The starting design was a 117-residue nanobody directed at a DUF1905 domain-containing protein from Actinomycetes. Nothing here was measured: all structures and effects on binding were predicted.

Target sequence: MTYELRLPADFGDYAWEVEAKGWFPADVTAPDGTTYRVTFYDPVRLRHDVEADLAAGRTVPIARLIVVERVTADHMARAVARLPESFFR

Starting nanobody: DVQLVESGGGVVQPGGSLRLSCVASGYTYSLDSMGWYRQAPGKEREKVAHILKSGLALYADSAKGRFTISRDESKNTVYLQMNSLRPEDTAAYYCRAFDFKYIKLYWGQGTLVTVSS

In silico complex, binder last:
Amino acid sequence: MTYELRLPADFGDYAWEVEAKGWFPADVTAPDGTTYRVTFYDPVRLRHDVEADLAAGRTVPIARLIVVERVTADHMARAVARLPESFFR
Amino acid sequence: DVQLVESGGGVVQPGGSLRLSCVASGYTYSLDSMGWYRQAPGKEREKVAHILKSGLALYADSAKGRFTISRDESKNTVYLQMNSLRPEDTAAYYCRAFDFKYIKLYWGQGTLVTVSS
Repeated sequence: MTYELRLPADFGDYAWEVEAKGWFPADVTAPDGTTYRVTFYDPVRLRHDVEADLAAGRTVPIARLIVVERVTADHMARAVARLPESFFR
Repeated sequence: DVQLVESGGGVVQPGGSLRLSCVASGYTYSLDSMGWYRQAPGKEREKVAHILKSGLALYADSAKGRFTISRDESKNTVYLQMNSLRPEDTAAYYCRAFDFKYIKLYWGQGTLVTVSS
């Protein structure tokens, strides 16, 4: 039906660190079984990382970026459930 | 692989102080979080204090104002300064590290802290 977020089985053991950091790479599984790698950011961490890299003269390639208010399992799952079918094209 | 070795545990009187140390060795370049959990007899392991690579320190309510976490990046070492110790602080204290590159947790063997009568 829709894309499904795949978190490691032990995610709950470090979920607080992920939320505090505001960044997490995760797998999203399509209905046909295809797995895509996405990157979640909250706005604060995204700004920080972008500004730091640009100040150092680096470009900021971020594949399959999903911005959420807070990088928690609930926010990430809801964001994935709302992805358009064209997101991975 | 990463190994964590704790030290500094012992027996102290209420009101006393201890400084715990945790040295990380091995492939430590990508460690983003280090800190301390504790487990008292018959209780679940609980968060105490953690420090991120950014320098952000996070404390459990039971530790705020009494414990200070710090990190010496040149030695891959995290310290927990514990002041004003109380009997309820008696527990095994475990160093914990988290690696965002490999999404992996590492635990030390623990060091015992006893705050007696």

Residues are numbered sequentially along each chain, not by an antibody scheme. The nanobody lay along a target helix spanning Asp13 to Lys21. Its framework residues Tyr37 and Lys47 and CDR2 residues His50 and Leu58 met target Trp16. In CDR1, Asp32 formed a salt bridge with target Lys21, and Ser33 hydrogen-bonded to Glu17. In CDR3, Arg96 paired with target Glu17 and the Asp13 backbone, while Phe98, Phe100, Ile103 and Leu105 covered the helix and neighboring strand.

Each step was compared with the template, the best design up to that point.

## Step 1: position 52

Leu52Met replaced a CDR2 leucine that grazed target Ala20. The variant showed essentially no change in predicted affinity and was not kept. Methionine reached target Lys21, but binder Ser33 lost its hydrogen bond to Glu17, perhaps offsetting the new contact.

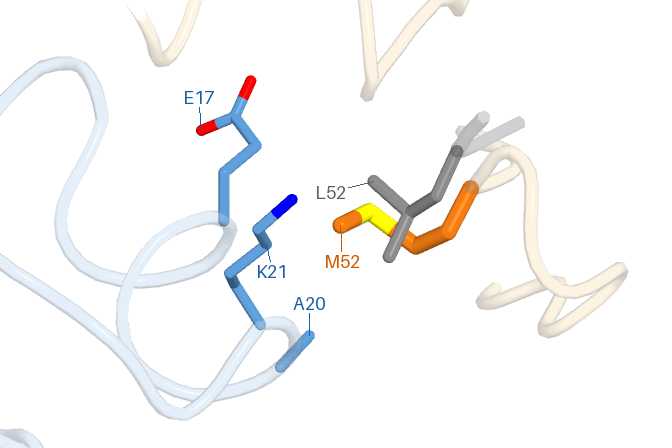
Leu52Met beside target Glu17, Ala20 and Lys21, with the old side chain gray, the new one orange and target residues blue. Each close-up shows one of several predicted models, with close polar atoms joined by dashes; the text counts only contacts that most of the models share.

## Step 2: position 98

Phe98Trp enlarged a CDR3 ring that rested against target Tyr14 and Glu17. Binding was expected to fall sharply. The complex could not be modelled reliably; the indole may have been too bulky for this space.

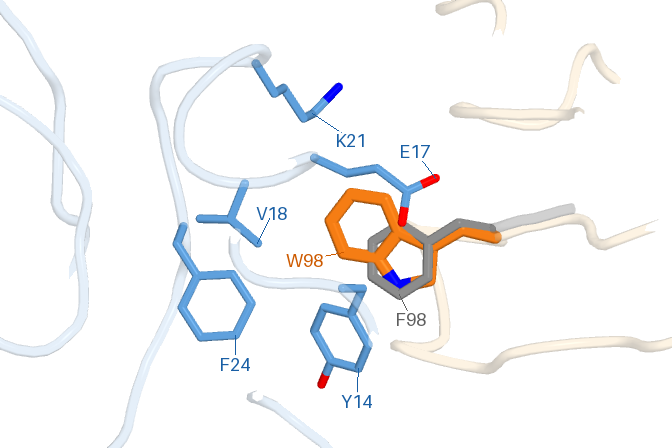
Phe98Trp with target Tyr14, Glu17, Val18, Lys21 and Phe24.

## Step 3: position 105

Leu105Arg altered a CDR3 residue lying against target Asp13 and Tyr14. Predicted affinity decreased, and the binder's placement became uncertain. Nonpolar contact with Tyr14 plausibly mattered more than a possible charge pair with Asp13.

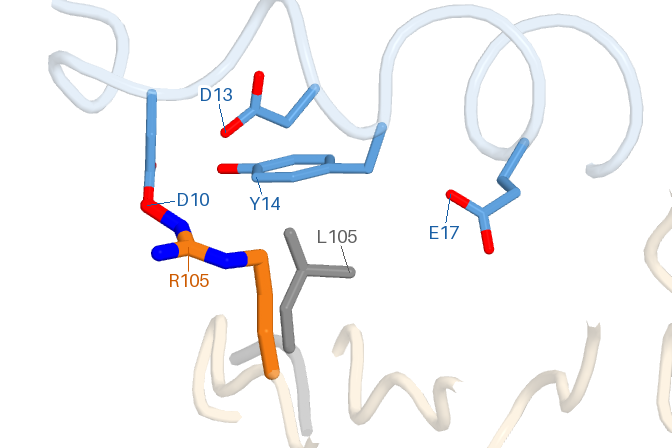
Leu105Arg with target Asp10, Asp13, Tyr14 and Glu17.

## Step 4: positions 50, 52 and 98

His50Gly, Leu52Met and Phe98Leu were combined. The old residues touched target Trp16, Ala20 (lightly), and Tyr14 and Glu17, respectively. The predicted binding outlook was positive, and this variant became the template.

Gly50 only brushed Trp16, Met52 lay across Glu17, Ala20 and Lys21, and Leu98 kept both of the ring's partners. Binder Leu58 gained contact with Glu17 and Ala20, and Tyr37 hydrogen-bonded to the Asp13 backbone. Smaller side chains may have let the helix settle closer, although no single replacement could be credited.

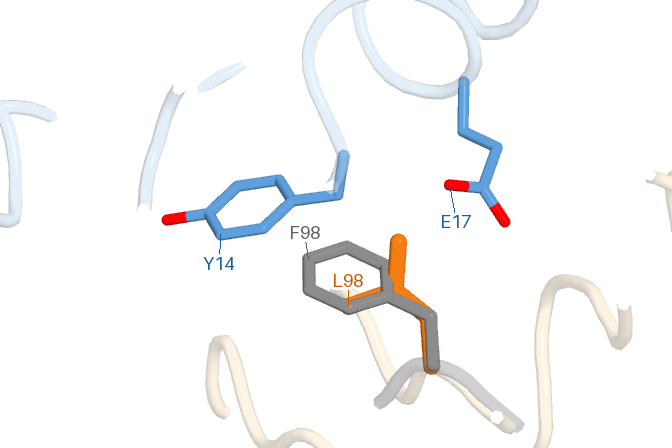
Phe98Leu with target Tyr14 and Glu17.

## Step 5: position 101

Lys101Glu reversed the charge of a CDR3 residue with no persistent target contact. The variant was predicted to be on par with the template and was set aside. Glutamate also found no steady partner, which probably explained the indifference.

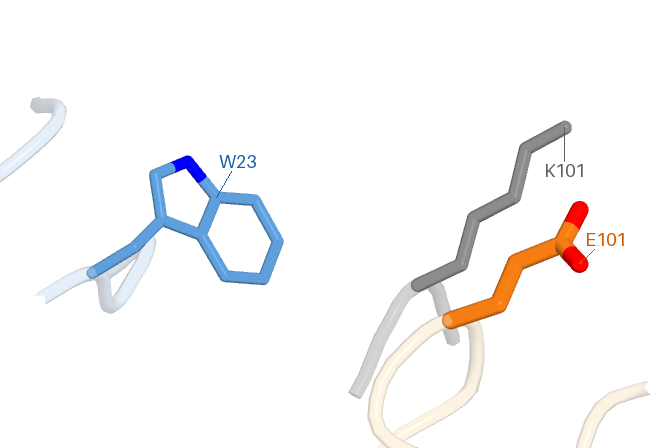
Lys101Glu near target Trp23.

## Step 6: position 100

Phe100Ala removed a CDR3 ring that contacted target Glu17, Val18, Lys21 and Trp23. Much of the predicted affinity was lost, and no dependable binding arrangement emerged. A methyl group was probably too small to cover this largely nonpolar patch.

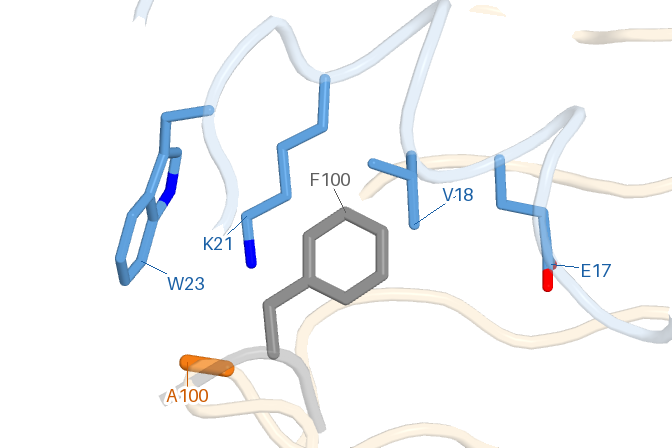
Phe100Ala with target Glu17, Val18, Lys21 and Trp23.

## Step 7: position 56

Leu56Phe changed a CDR2 residue in marginal contact with target Ala20. Computed affinity was about the same, and the template stayed. The ring sat more fully against Ala20, but this small, apparently peripheral contact seemed to add little.

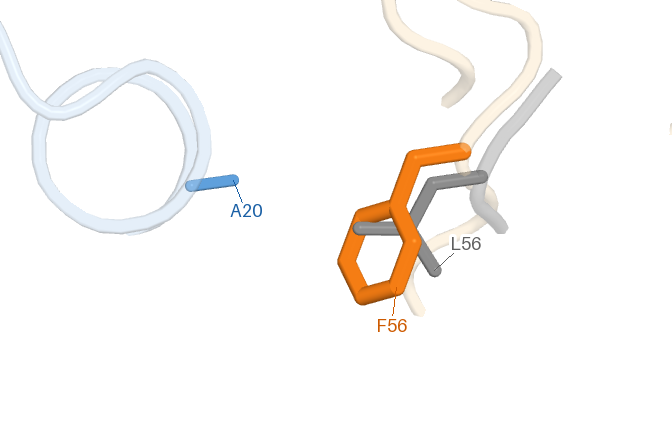
Leu56Phe beside target Ala20.

## Step 8: position 52

Met52Lys charged the side chain spanning target Glu17, Ala20 and Lys21. Binding was expected to drop steeply, and the modelled complex was unreliable. Repulsion from Lys21 and lost nonpolar contact may have outweighed any attraction to Glu17.

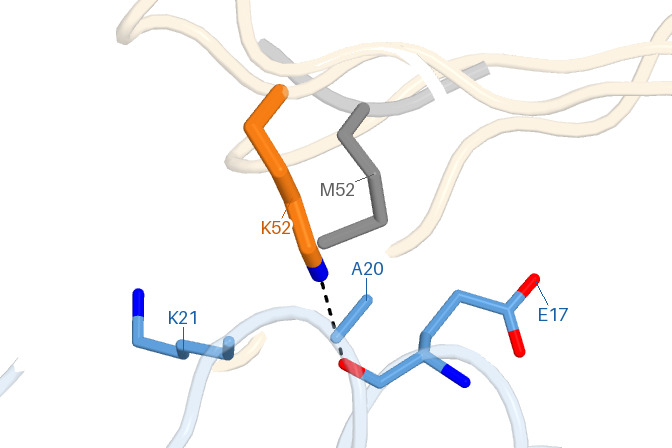
Met52Lys with target Glu17, Ala20 and Lys21.

## Step 9: positions 50, 52 and 58

Gly50His and Met52Leu restored two starting residues, alongside Leu58Ile. Gly50 had skimmed target Trp16, Met52 and Leu58 had shared Glu17 and Ala20, and these two also touched Lys21 and Trp16, respectively. Predicted affinity decreased greatly.

His50 regained Trp16, but Leu52 touched only Ala20, Ile58 scarcely reached it, and binder Tyr37 lost its bond to the Asp13 backbone. Together the replacements apparently loosened CDR2's fit against the helix.

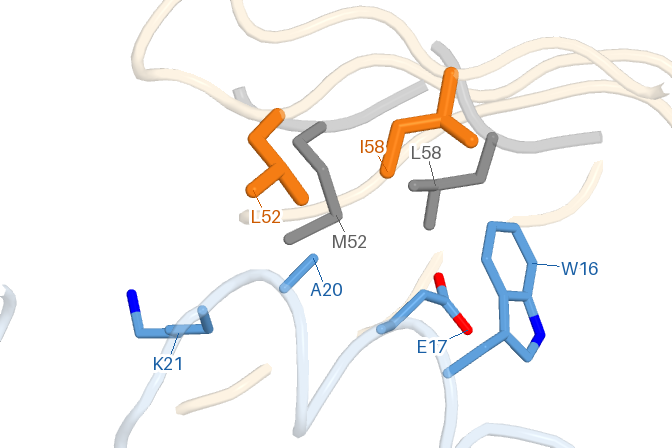
Met52Leu and Leu58Ile with target Trp16, Glu17, Ala20 and Lys21.

## Step 10: position 100

Phe100Ile put a branched aliphatic side chain in place of the ring contacting target Glu17, Val18, Lys21 and Trp23. The predicted outlook was strongly positive, and the variant became the template.

Ile100 gave up Glu17, kept the other partners and reached Phe24. Binder Asp32 now also leaned on Lys21, and Lys101 on Trp23. Isoleucine probably supplied the bulk that alanine lacked, in a shape that fitted better than a flat ring.

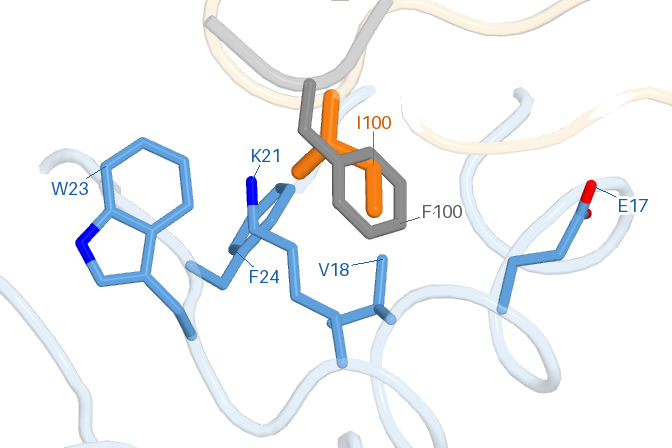
Phe100Ile with target Glu17, Val18, Lys21, Trp23 and Phe24.

## Step 11: position 103

Ile103Tyr replaced a CDR3 residue touching target Tyr14 and Phe24. The variant was predicted to be superior to the template and succeeded it. Tyr103 lay against Pro8, Phe24 and Pro25 and hydrogen-bonded to Arg37 and the Pro25 backbone. Its ring and hydroxyl appeared to suit this mixed nonpolar and polar surface.

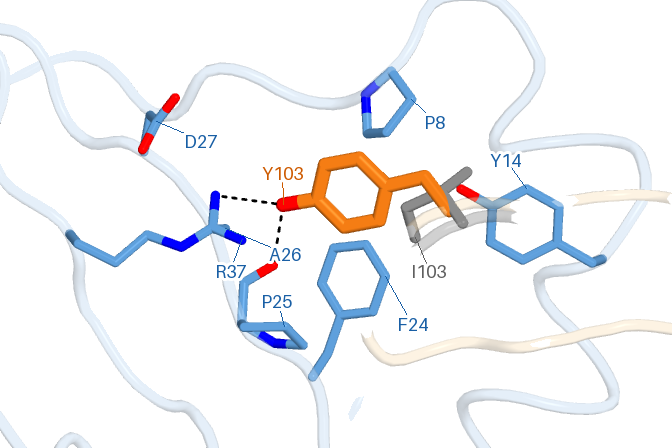
Ile103Tyr with target Pro8, Tyr14, Phe24, Pro25 and Arg37.

## Step 12: positions 33, 96 and 100

Ser33Tyr, Arg96His and Ile100Tyr were made together. Ser33 and Arg96 had bonded to target Glu17, Arg96 also to the Asp13 backbone, and Ile100 had covered Val18, Lys21, Trp23 and Phe24. Predicted affinity was sharply reduced, with no trustworthy model of the complex. Crowding and disruption of the bonds to Glu17 were plausible but inseparable causes.

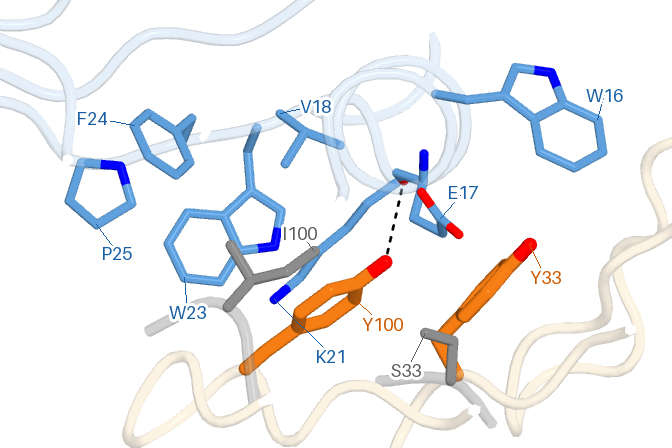
Ile100Tyr and Ser33Tyr with target Trp16, Glu17, Val18, Lys21, Trp23 and Phe24.

## Step 13: positions 32, 96 and 100

Asp32Trp, Arg96Lys and Ile100Asp changed the partner of target Lys21, the link to Glu17 and Asp13, and the residue on the Val18 patch. The variant showed a large loss in predicted affinity.

Lys96 preserved arginine's bonds, but Trp32 contacted Glu17 and Lys21 without a salt bridge, and Asp100 only skimmed Lys21 and Trp23. Binder Tyr103 shifted from Pro8 toward Tyr14, Val18 and Trp23. The missing salt bridge and a charge at the nonpolar patch may both have contributed.

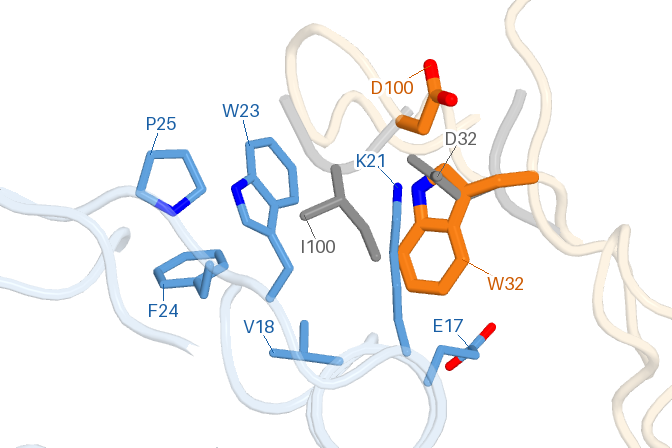
Ile100Asp and Asp32Trp with target Glu17, Val18, Lys21, Trp23 and Phe24.

## Step 14: position 103

Tyr103Asn shortened the residue that touched target Pro8, Phe24 and Pro25 and hydrogen-bonded to Pro25 and Arg37. Binding was expected to fall. Asparagine made only a hydrogen bond to Tyr14, presumably being too short for tyrosine's partners.

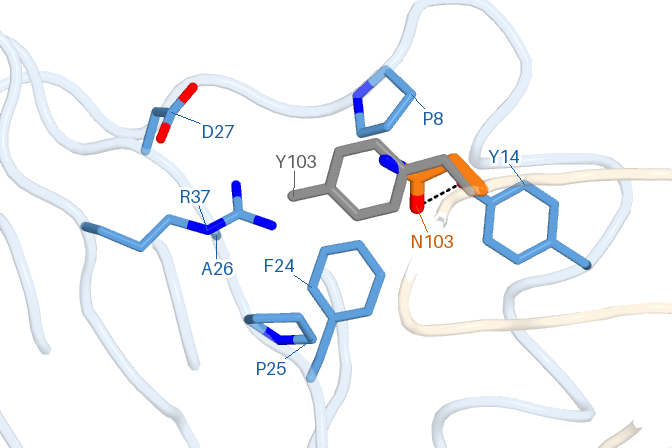
Tyr103Asn with target Pro8, Tyr14, Phe24, Pro25 and Arg37.

## Step 15: position 52

Met52Arg replaced the methionine lying over target Glu17, Ala20 and Lys21. Computed affinity decreased markedly, and the binder could not be placed with confidence. As with lysine, a positive charge beside Lys21 was the likely problem.

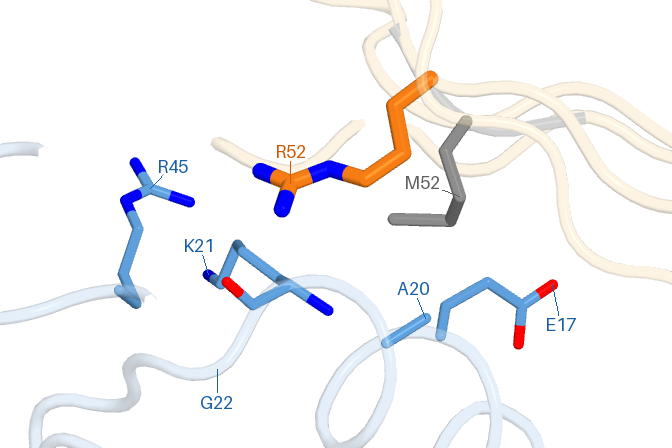
Met52Arg with target Glu17, Ala20 and Lys21.

## Step 16: positions 32, 96 and 98

Asp32Leu and Arg96Leu replaced the salt-bridge partners of target Lys21 and Glu17, while Leu98Phe restored the ring at a position touching Tyr14 and Glu17. The predicted outlook was strongly negative, and the binding geometry was uncertain. Removing both charge pairs was a plausible cause, though no replacement was isolated.

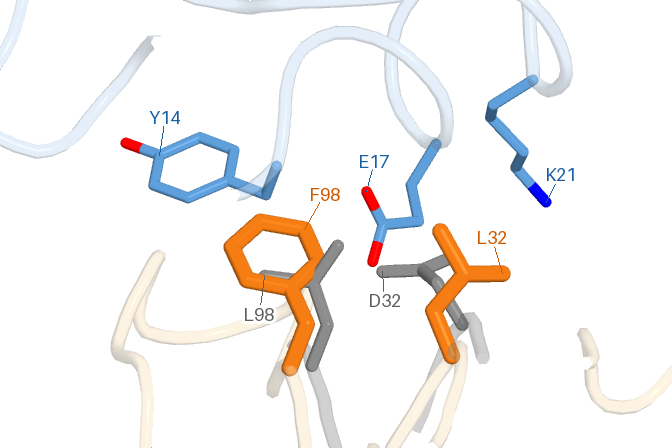
Leu98Phe and Asp32Leu with target Tyr14, Glu17 and Lys21.

## Step 17: position 103

Tyr103Phe removed the hydroxyl from the residue contacting target Pro8, Phe24, Pro25 and Arg37. The variant was predicted to be far inferior to the template. The ring kept its nonpolar contacts, but both hydrogen bonds disappeared, suggesting that the hydroxyl was important. The contacts did not fully explain why the loss exceeded that with asparagine.

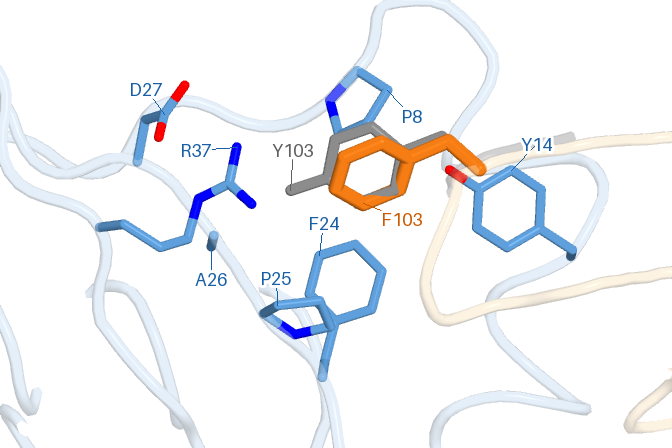
Tyr103Phe with target Pro8, Tyr14, Phe24, Pro25 and Arg37.

## The final design

The best design came from step 11 and carried His50Gly, Leu52Met, Phe98Leu, Phe100Ile and Ile103Tyr. It was predicted to bind far better than the start, with a confidently modelled interface that also included a salt bridge from binder Arg45 to target Asp13.

Final nanobody: DVQLVESGGGVVQPGGSLRLSCVASGYTYSLDSMGWYRQAPGKEREKVAGIMKSGLALYADSAKGRFTISRDESKNTVYLQMNSLRPEDTAAYYCRALDIKYYKLYWGQGTLVTVSS

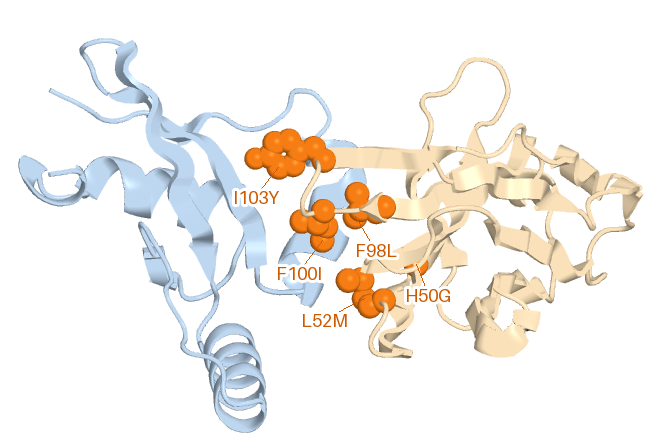
The final complex, with the target pale blue, the binder pale orange and side chains differing from the start as orange spheres.

## What the target wants

The predictions favored close nonpolar contact along the target helix and adjoining strand. Binder position 100 did best with isoleucine against Val18, Trp23 and Phe24, and position 103 with tyrosine, able to hydrogen-bond to Arg37 and the Pro25 backbone. Gly50, Met52 and Leu98 were favored as a set, with Leu58 on Trp16 and Leu105 on Tyr14. The best design also kept binder Asp32 paired with target Lys21, and Ser33 and Arg96 with Glu17, although these were only varied in combinations.

Positions 56 and 101 tolerated the replacements tried. The predictions argued against positive charge at 52 or 105, tryptophan at 98, alanine at 100, and asparagine or phenylalanine in place of Tyr103.